Target, an archaeal 23S rRNA (pseudouridine1915-N3)-methyltransferase: MHMGRVIVHFHGEPKERAMNDLIDMYSRRLSKRGMRIEFHSDKLSLEEYLSRIARKSGSKVFLDESGDLIDSIGFSQCVKEWTVAVQDTHLVVGPAEGWQQKHLMLSVQNLSLSKLTLPHELAGVVLVEQLYRATEILRGSGYHKA

Starting binder, a 79-residue minibinder: SETEEEKDEEFRIFKEKALEFMSIILEMDDKVLIKLMVKHLINHISSYIKENGVSDERAEQLYDLLDEFLEELEEKMKQ

Backbone model:
């Protein structure tokens, strides 16, 4: 039976080298778990970026400061559900200025990983680290220490 | 102007957010990511104090909380 993939979408790459290196490291780890990161050109408008994602089959899950707050264990349960789903799941990192209401209609779920506001580029790094952490929780490894 | 009850509640909420963020950092293993997150936390606390007219007493509470957290983090990172 074919199971859906989890794909993380970024609008542009981080400008800071340290953040780029971190995302690259986690991307390599996640690829071994069948998960993928896609960078879309920062020359695309927000509308063009979202239009490309909207055309992809599968569920769209937005990272939104105002979304449902979730901790690492809770996020791992979401990841478990996404990995056994038939359709793909697209995790969408939002714009620096935040989501507008019209954007949120595309998503089936809006999640927040922190009550404290994160700078846009750091939020992306936290997402891929938390996604990797979720895969390690599901494997029962010692990476996540309760 | 805000009442003392409103100021107390806003401060309590901010402390709660900072504490939650600290617990997130303490779970992390990558030293570069930890440093980026700590830098953000410090800047965010500093901005909060400057932008919200925080009393000297409340600012001291936040700095004490931060110092205690940094000591705990330093001990963890010695592993």
């Amino acid at each position: 039976m074919h199971m859906g993939r989890v794909i993380v979408h970024f609008h542009g790459e981080p400008k800071e080298r340290a953040m780029n290196d971190l995302i690259d490291m986690y991307s390599r780890r996640l690829s071994k778990r069948g998960m993928r990161i896609e960078f879309h050109s920062d020359k695309l408008s927000l509308e063009e970026y979202l239009s490309r994602i909207a055309r992809k089959s599968g569920s769209k899950v937005f990272l939104d400061e105002s979304g449902d707050l979730i901790d690492s264990i809770g996020f791992s349960q979401c990841v478990k559900e996404w990995t056994v789903a038939v359709q793909d799941t697209h995790l969408v990192v939002g714009p620096a200025e935040g989501w507008q209401q019209k954007h949120l209609m595309l998503s089936v779920q809006n999640l927040s990983l922190s009550k404290l506001t994160l700078p846009h580029e750091l939020a992306g790094v936290v997402l891929v680290e938390q996604l990797y952490r979720a895969t390690e929780i599901l494997r029962g490894s010692g990476y996540h220490k309760a | 102007s805000e009442t003392e009850e409103e100021k107390d509640e806003e401060f309590r909420i901010f402390k709660e957010k900072a504490l939650e963020f600290m617990s997130i950092i303490l779970e992390m293993d990558d030293k570069v990511l930890i440093k980026l997150m700590v830098k953000h936390l410090i800047n965010h606390i500093s901005s909060y104090i400057k932008e919200n007219g925080v009393s000297d007493e409340r600012a001291e509470q936040l700095y004490d909380l931060l110092d205690e957290f940094l000591e705990e983090l330093e001990e963890k990172m010695k592993q």

The site on the target combines a largely hydrophobic helical surface (Met19, Leu22, Leu122, Val126), a loop from Lys115 to Leu118, and an edge formed by Arg133 and the C-terminal tail. The binder meets it mainly with its first two helices. All structures and effects here are predicted, and none comes from measurement. Each design mutates the running best, initially the starting binder.

The first design has leucine in place of Phe14, tryptophan in place of Glu27, glutamate in place of Leu33 and isoleucine in place of Leu41. Its affinity is estimated to be far lower than the starting binder's, and no reliable complex emerges. Leu33 in helix 2 lies against the target's Leu22 and Glu129, so glutamate would put an acid beside both a hydrocarbon and another acid. That is a plausible cause, though the other mutations may contribute.

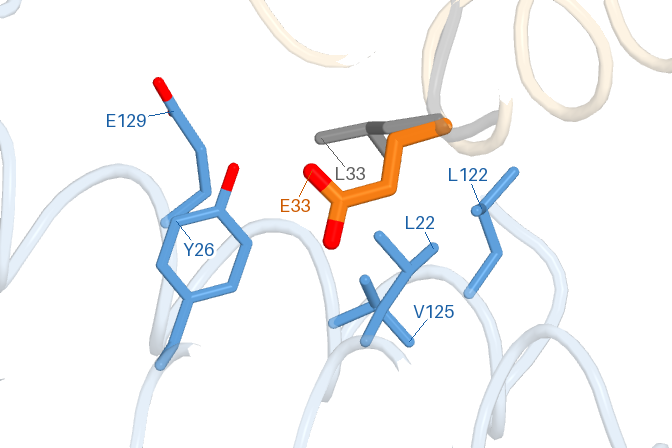
Glutamate (orange) in place of Leu33 (gray), overlaid on the earlier pose, with the target's Leu22 and Glu129 among the blue residues. Dashes in these pictures mark polar contacts in a single prediction; the text goes by what most predictions agree on, which may be fewer bonds.

With leucine in place of Glu27 and asparagine in place of His44, predicted recognition of the target improves. Position 27 in helix 1 gives up a hydrogen bond to the target's Ser72, but keeps its backbone bond to Arg133 and now touches Ala146 as well as His144. Asn44 in helix 2 rests on the target's Leu116, as histidine did. A nonpolar side chain may suit the tail, but the credit is shared. Both mutations enter the running best.

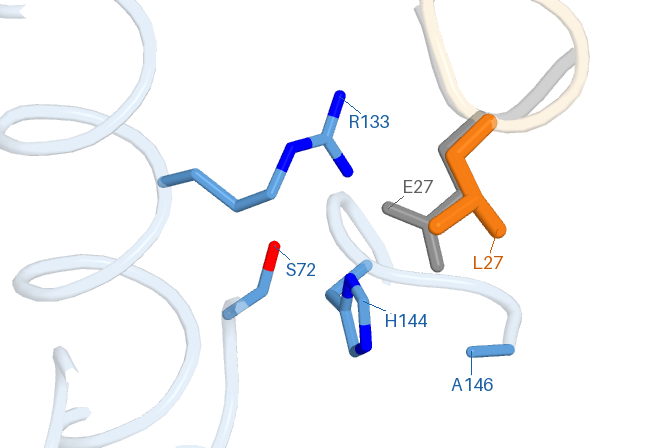
Leucine in place of Glu27, with the target's Ser72, Arg133, His144 and Ala146.

The binder with arginine in place of Glu20 should bind far less avidly than the running best. Glu20 in helix 1 leans on the target's Lys115 and hydrogen-bonds to its backbone, whereas the variant has no dependable placement. Exchanging an acid for a positive charge beside that lysine probably turns attraction into repulsion.

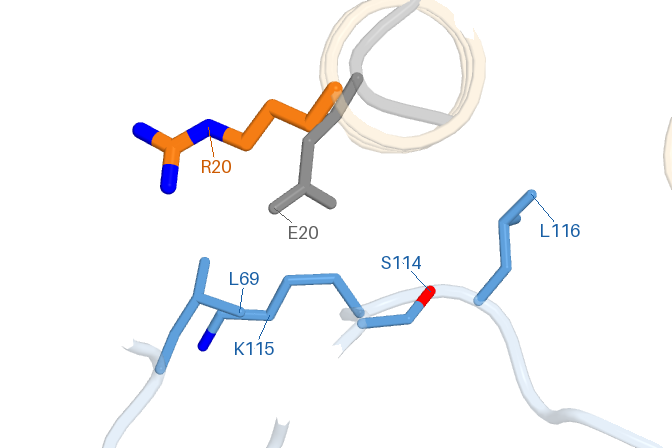
Arginine in place of Glu20, near the target's Lys115 and Leu116.

If tyrosine goes in place of Asn44, computed binding drops sharply. Asparagine and histidine both fit against the target's Leu116, but tyrosine yields no credible complex. Its longer ring may be too much for the space beside the loop.

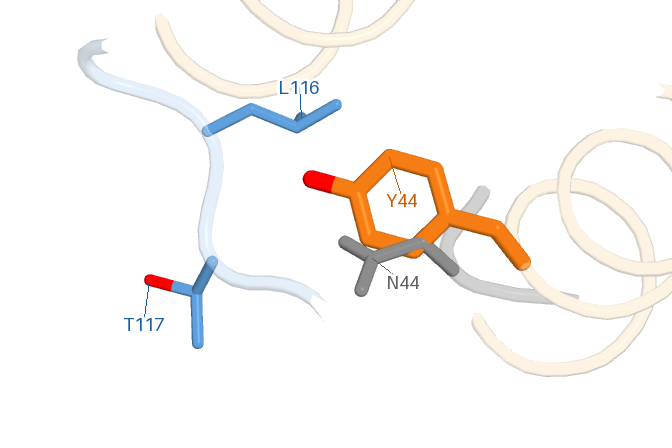
Tyrosine in place of Asn44, beside the target's Leu116 and Thr117.

Valine in place of Glu20 is predicted to impair binding severely. The position loses its hold on the target's Lys115, and new contacts from the binder's Asp29 to the target's Arg29, and from its Asp30 to Leu22 and Met25, do not compensate. Since a neutral residue also fares badly, the acid itself seems to matter.

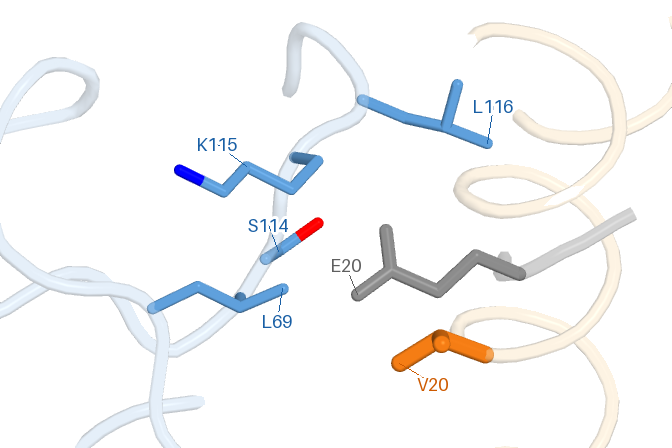
Valine in place of Glu20, near the target's Ser114 and Lys115.

With glutamine in place of Glu16, asparagine in place of Asp30, phenylalanine in place of Leu33 and lysine in place of Glu72, expected affinity falls steeply. The model cannot place this binder with confidence. Neutralizing the binder's Glu16 removes a salt bridge to the target's Lys115, and a ring at 33 may crowd the target's Leu22. Asp30 had only grazed the target and Glu72 had no lasting contact, but no single cause can be assigned.

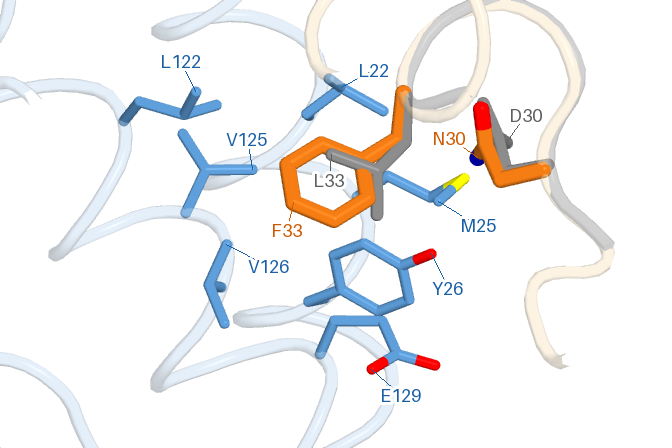
Phenylalanine in place of Leu33 and asparagine in place of Asp30, overlaid on the earlier pose near the target's Leu22, Met25 and Tyr26.

For glutamate in place of Leu27 together with phenylalanine in place of Leu36, affinity is estimated to be close to that of the running best. Glu27 regains the target's Ser72 and loses Ala146. In helix 2, where leucine met the target's Met19, the ring also reaches its Glu16, Ala18 and Leu22. A loss and a gain may cancel, or both may be neutral. Neither mutation is kept.

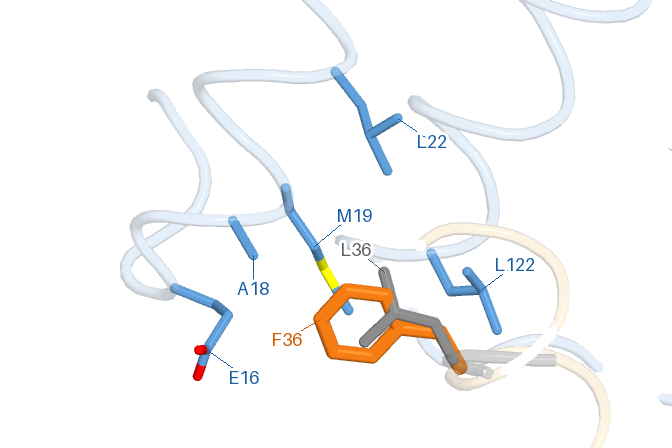
Phenylalanine in place of Leu36, with the target's Glu16, Ala18, Met19 and Leu22.

Should glutamate be put in place of Lys17, recognition is predicted to deteriorate. Both side chains lie along the target's Lys115 and Leu116 from helix 1, so the contacts do not explain the decline. Evidently an acid near that lysine is not favored at every position.

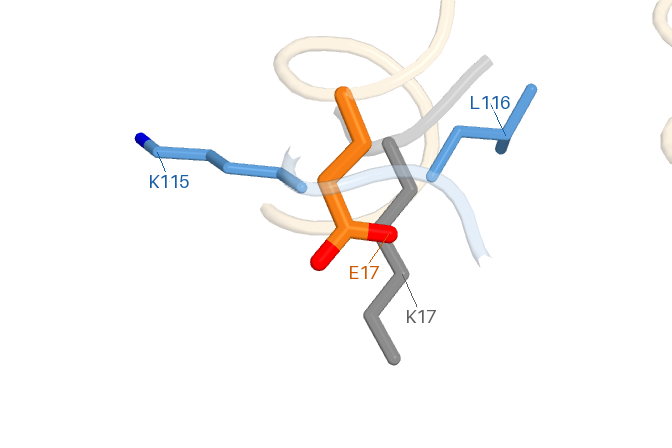
Glutamate in place of Lys17, against the target's Lys115 and Leu116.

The binder with methionine in place of Glu20 and serine in place of Met37 should bind much less avidly than the running best. No trustworthy arrangement is found. The acid facing the target's Lys115 is gone again, and serine is too small and polar to cover the target's Leu122 and Val126 as Met37 does from helix 2. Either loss could be responsible.

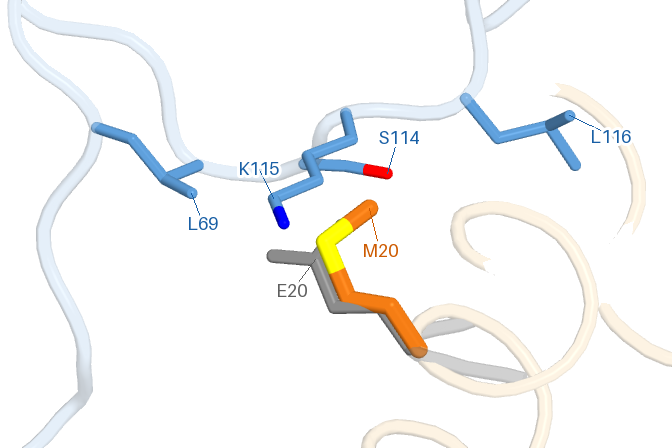
Methionine in place of Glu20, overlaid on the earlier pose near the target's Lys115.

With tyrosine in place of Leu27, modelled binding goes down. The backbone bond to the target's Arg133 and the contact with Ala146 survive, but the contact with His144 does not. The rigid ring seems to fit the tail less well than leucine.

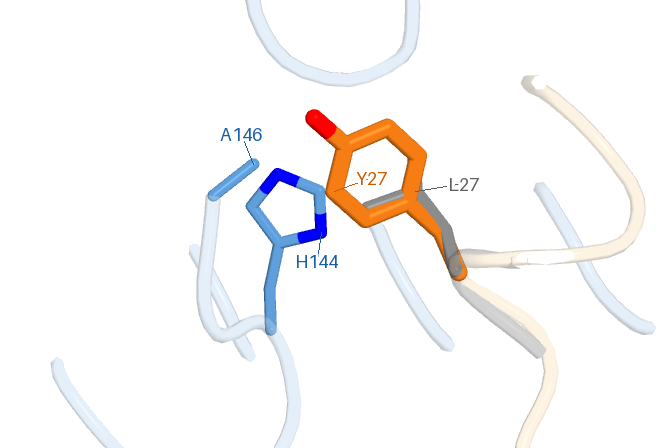
Tyrosine in place of Leu27, by the target's His144 and Ala146.

Introduced into this binder, serine in place of Phe21 greatly impairs predicted binding. The ring in helix 1 covers the target's Leu116 and Leu118, and the serine variant has no convincing docked position. So short a side chain probably leaves this hydrophobic part of the loop uncovered.

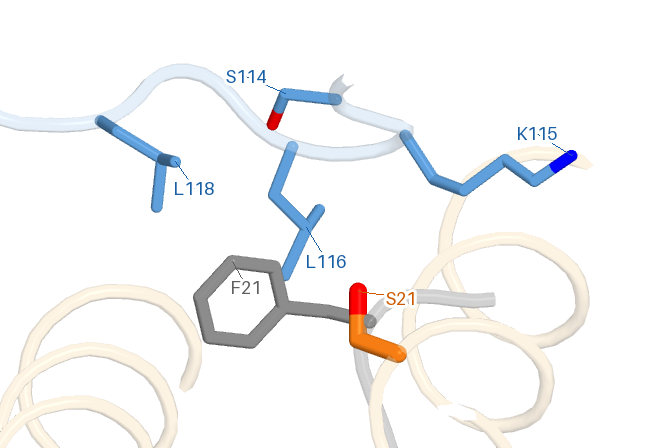
Serine in place of Phe21, facing the target's Leu116 and Leu118.

With alanine in place of His40, computed affinity rises. Histidine in helix 2 hydrogen-bonded to the backbone of the target's Thr117 and touched Leu118, Pro119 and Leu122, which alanine only brushes. However, the binder's Asn44 now bonds to the Thr117 backbone, while its Leu36 reaches the target's Leu122 and its Asp30 meets Leu22. Removing bulk may let the helix seat better, even at the cost of direct contacts. Ala40 joins the running best.

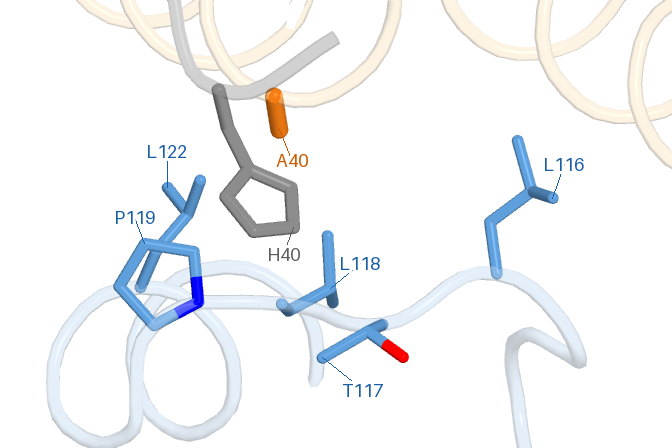
Alanine in place of His40, with the target's Thr117, Leu118, Pro119 and Leu122.

A design with histidine in place of Phe21 and glutamate in place of Leu27 is estimated to have far lower affinity than the running best. His21 keeps the target's Leu116 but loses Leu118, and Glu27 trades Ala146 for a salt bridge to Arg133. Nonpolar contact shrinks at two places, and the new ion pair apparently cannot make up for it.

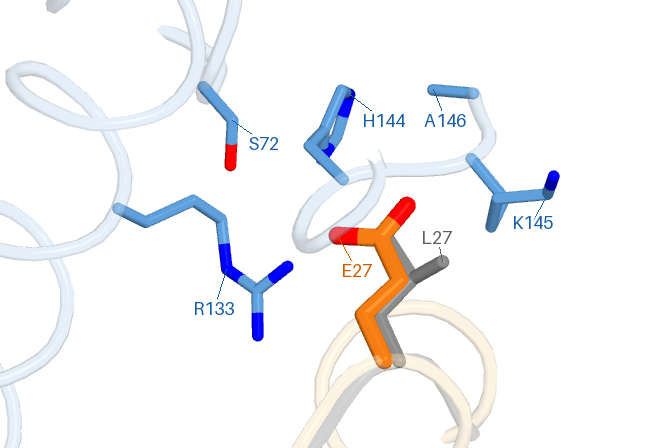
Glutamate in place of Leu27, with the target's Arg133, His144 and Ala146.

With histidine in place of Phe21, asparagine in place of Asp30, phenylalanine in place of Leu36 and lysine in place of Ile42, recognition is expected to improve. Phe36 adds the target's Ala18 to Met19 and Leu122, and the binder's Leu33 gains Val125. His21 again keeps only Leu116, Asn30 in the connecting loop skims the target, and Lys42 makes no persistent contact. Fuller hydrophobic coverage is the likeliest benefit, though it is not isolated, and His21 proves tolerable in this company. All four mutations are carried forward.

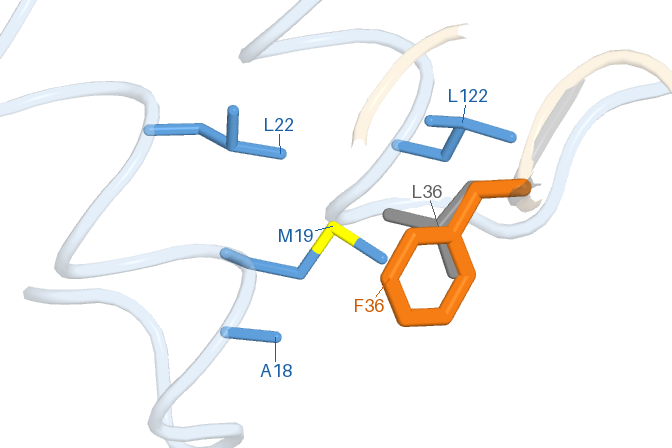
Phenylalanine in place of Leu36, among the target's Ala18, Met19, Leu22 and Leu122.

The binder with aspartate in place of Glu20 should bind about as avidly as the running best. Glutamate by now forms a salt bridge with the target's Lys115, and aspartate preserves it. Charge appears to count for more than length here. Glu20 stays.

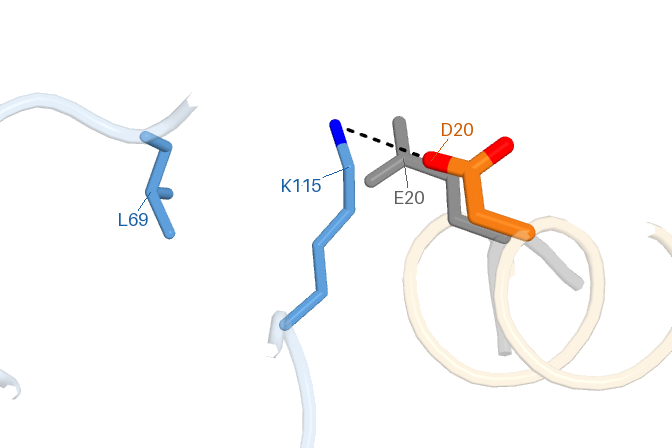
Aspartate in place of Glu20, with the target's Leu69 and Lys115.

If arginine is put in place of Phe36, predicted binding plunges. The ring's contacts with the target's Ala18, Met19 and Leu122 give way to salt bridges with its Glu16 and Glu121, and the binder adopts a different pose. These ion pairs seem a poor substitute for hydrophobic packing.

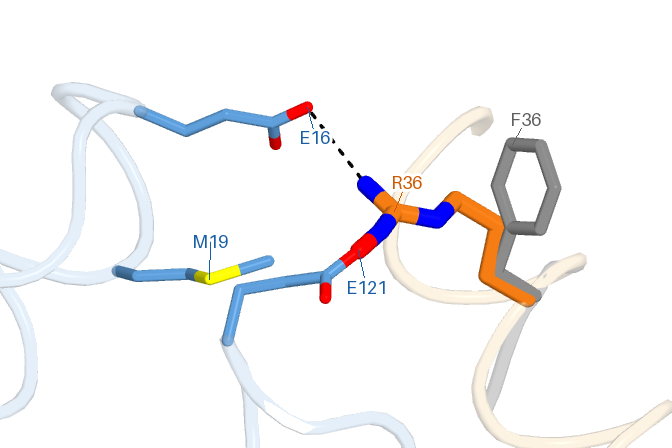
Arginine in place of Phe36, with the old binder overlaid on the new pose by the target's Glu16, Met19 and Glu121.

Aspartate in place of Lys17, with glutamate in place of Ser46, is computed to weaken binding drastically. The complex can no longer be modelled reliably. Ser46 had no regular partner, so suspicion falls on position 17, where glutamate was also unfavorable. An acid may be a poor stand-in for lysine's long hydrocarbon stem along the target's Lys115 and Leu116.

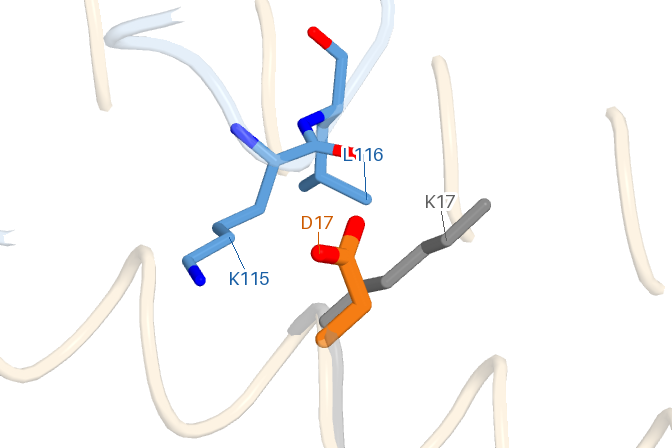
Aspartate in place of Lys17, overlaid on the earlier pose beside the target's Lys115 and Leu116.

With isoleucine in place of Leu33 and leucine in place of Phe36, expected affinity falls a long way. Ile33 retains the target's Leu22, Tyr26, Val125 and Glu129, but Leu36 loses Ala18, and the binder's Asp29 parts from the target's Tyr143. These modest changes only partly explain so large a drop, especially as earlier designs managed with Leu36. Isoleucine's branching near the backbone may also disturb the fit.

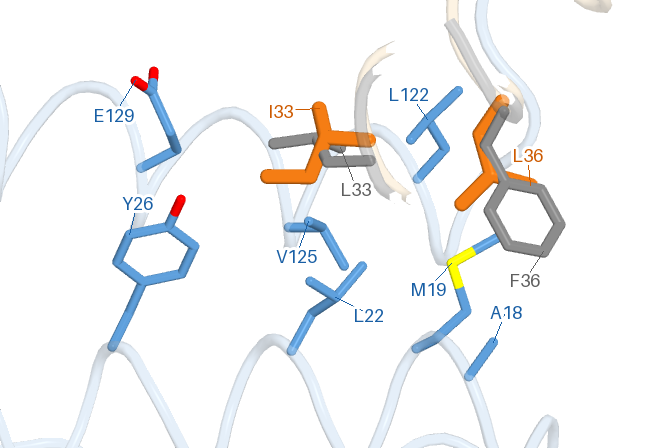
Isoleucine in place of Leu33 and leucine in place of Phe36, with the target's Ala18, Met19, Leu22 and Val125.

With glutamate in place of Asp8 and leucine in place of Ile24, both in helix 1, affinity is estimated to stay near that of the running best. Position 8 engages nothing consistently in either form, and Leu24 adds only a glancing contact with the target's Ser72 to a faint one with Gln130. Both positions look peripheral, and neither mutation is kept.

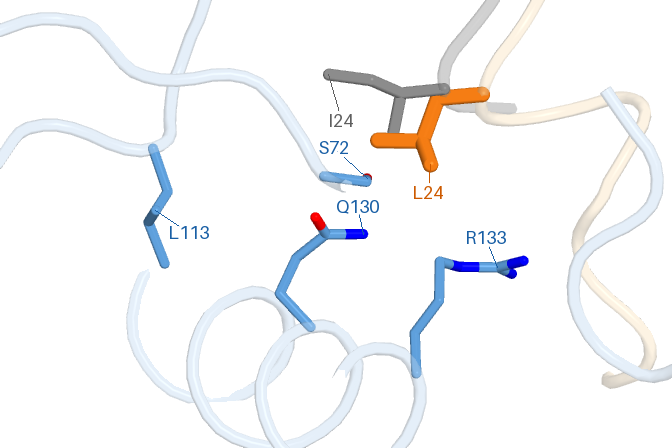
Leucine in place of Ile24, near the target's Ser72 and Gln130.

The best design overall carries His21, Leu27, Asn30, Phe36, Ala40, Lys42 and Asn44. It is predicted to bind far better than the starting binder, with a confidently modelled interface.

Final binder: SETEEEKDEEFRIFKEKALEHMSIILLMDNKVLIKFMVKALKNNISSYIKENGVSDERAEQLYDLLDEFLEELEEKMKQ

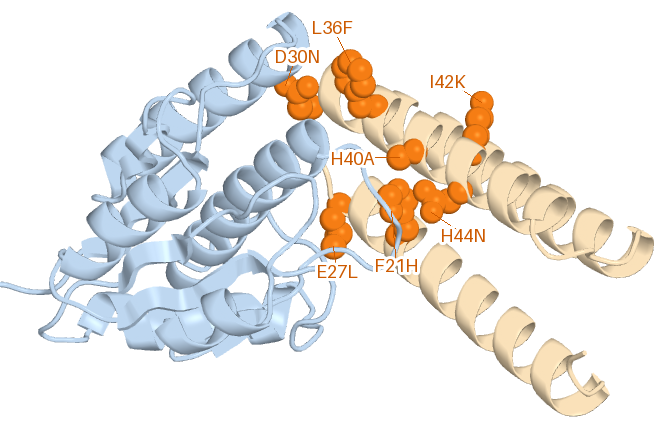
The final complex, with the target pale blue, the binder pale orange and the side chains that differ from the start as orange spheres.

The predictions favor a hydrophobic face on the binder's second helix. Val32, Leu33, Phe36 and Met37 cover the target's Met19, Leu22, Leu122, Val125 and Val126. Leucine at 33 and an aromatic ring at 36 are the preferred pair, and a charge at 36 is to be avoided. Designs that altered 33 or 37 all fared badly, though always alongside other mutations.

At the target's loop, the predictions favor an acid of either length at binder position 20 for Lys115, lysine rather than an acid at 17, and a ring rather than serine at 21 over Leu116. Alanine at 40 and a compact asparagine at 44 suit the approach to the target's Thr117, while tyrosine at 44 does not. At the target's tail, leucine is the safest choice for 27, whose backbone bonds to Arg133. New salt bridges are not favored where they cost nonpolar contact.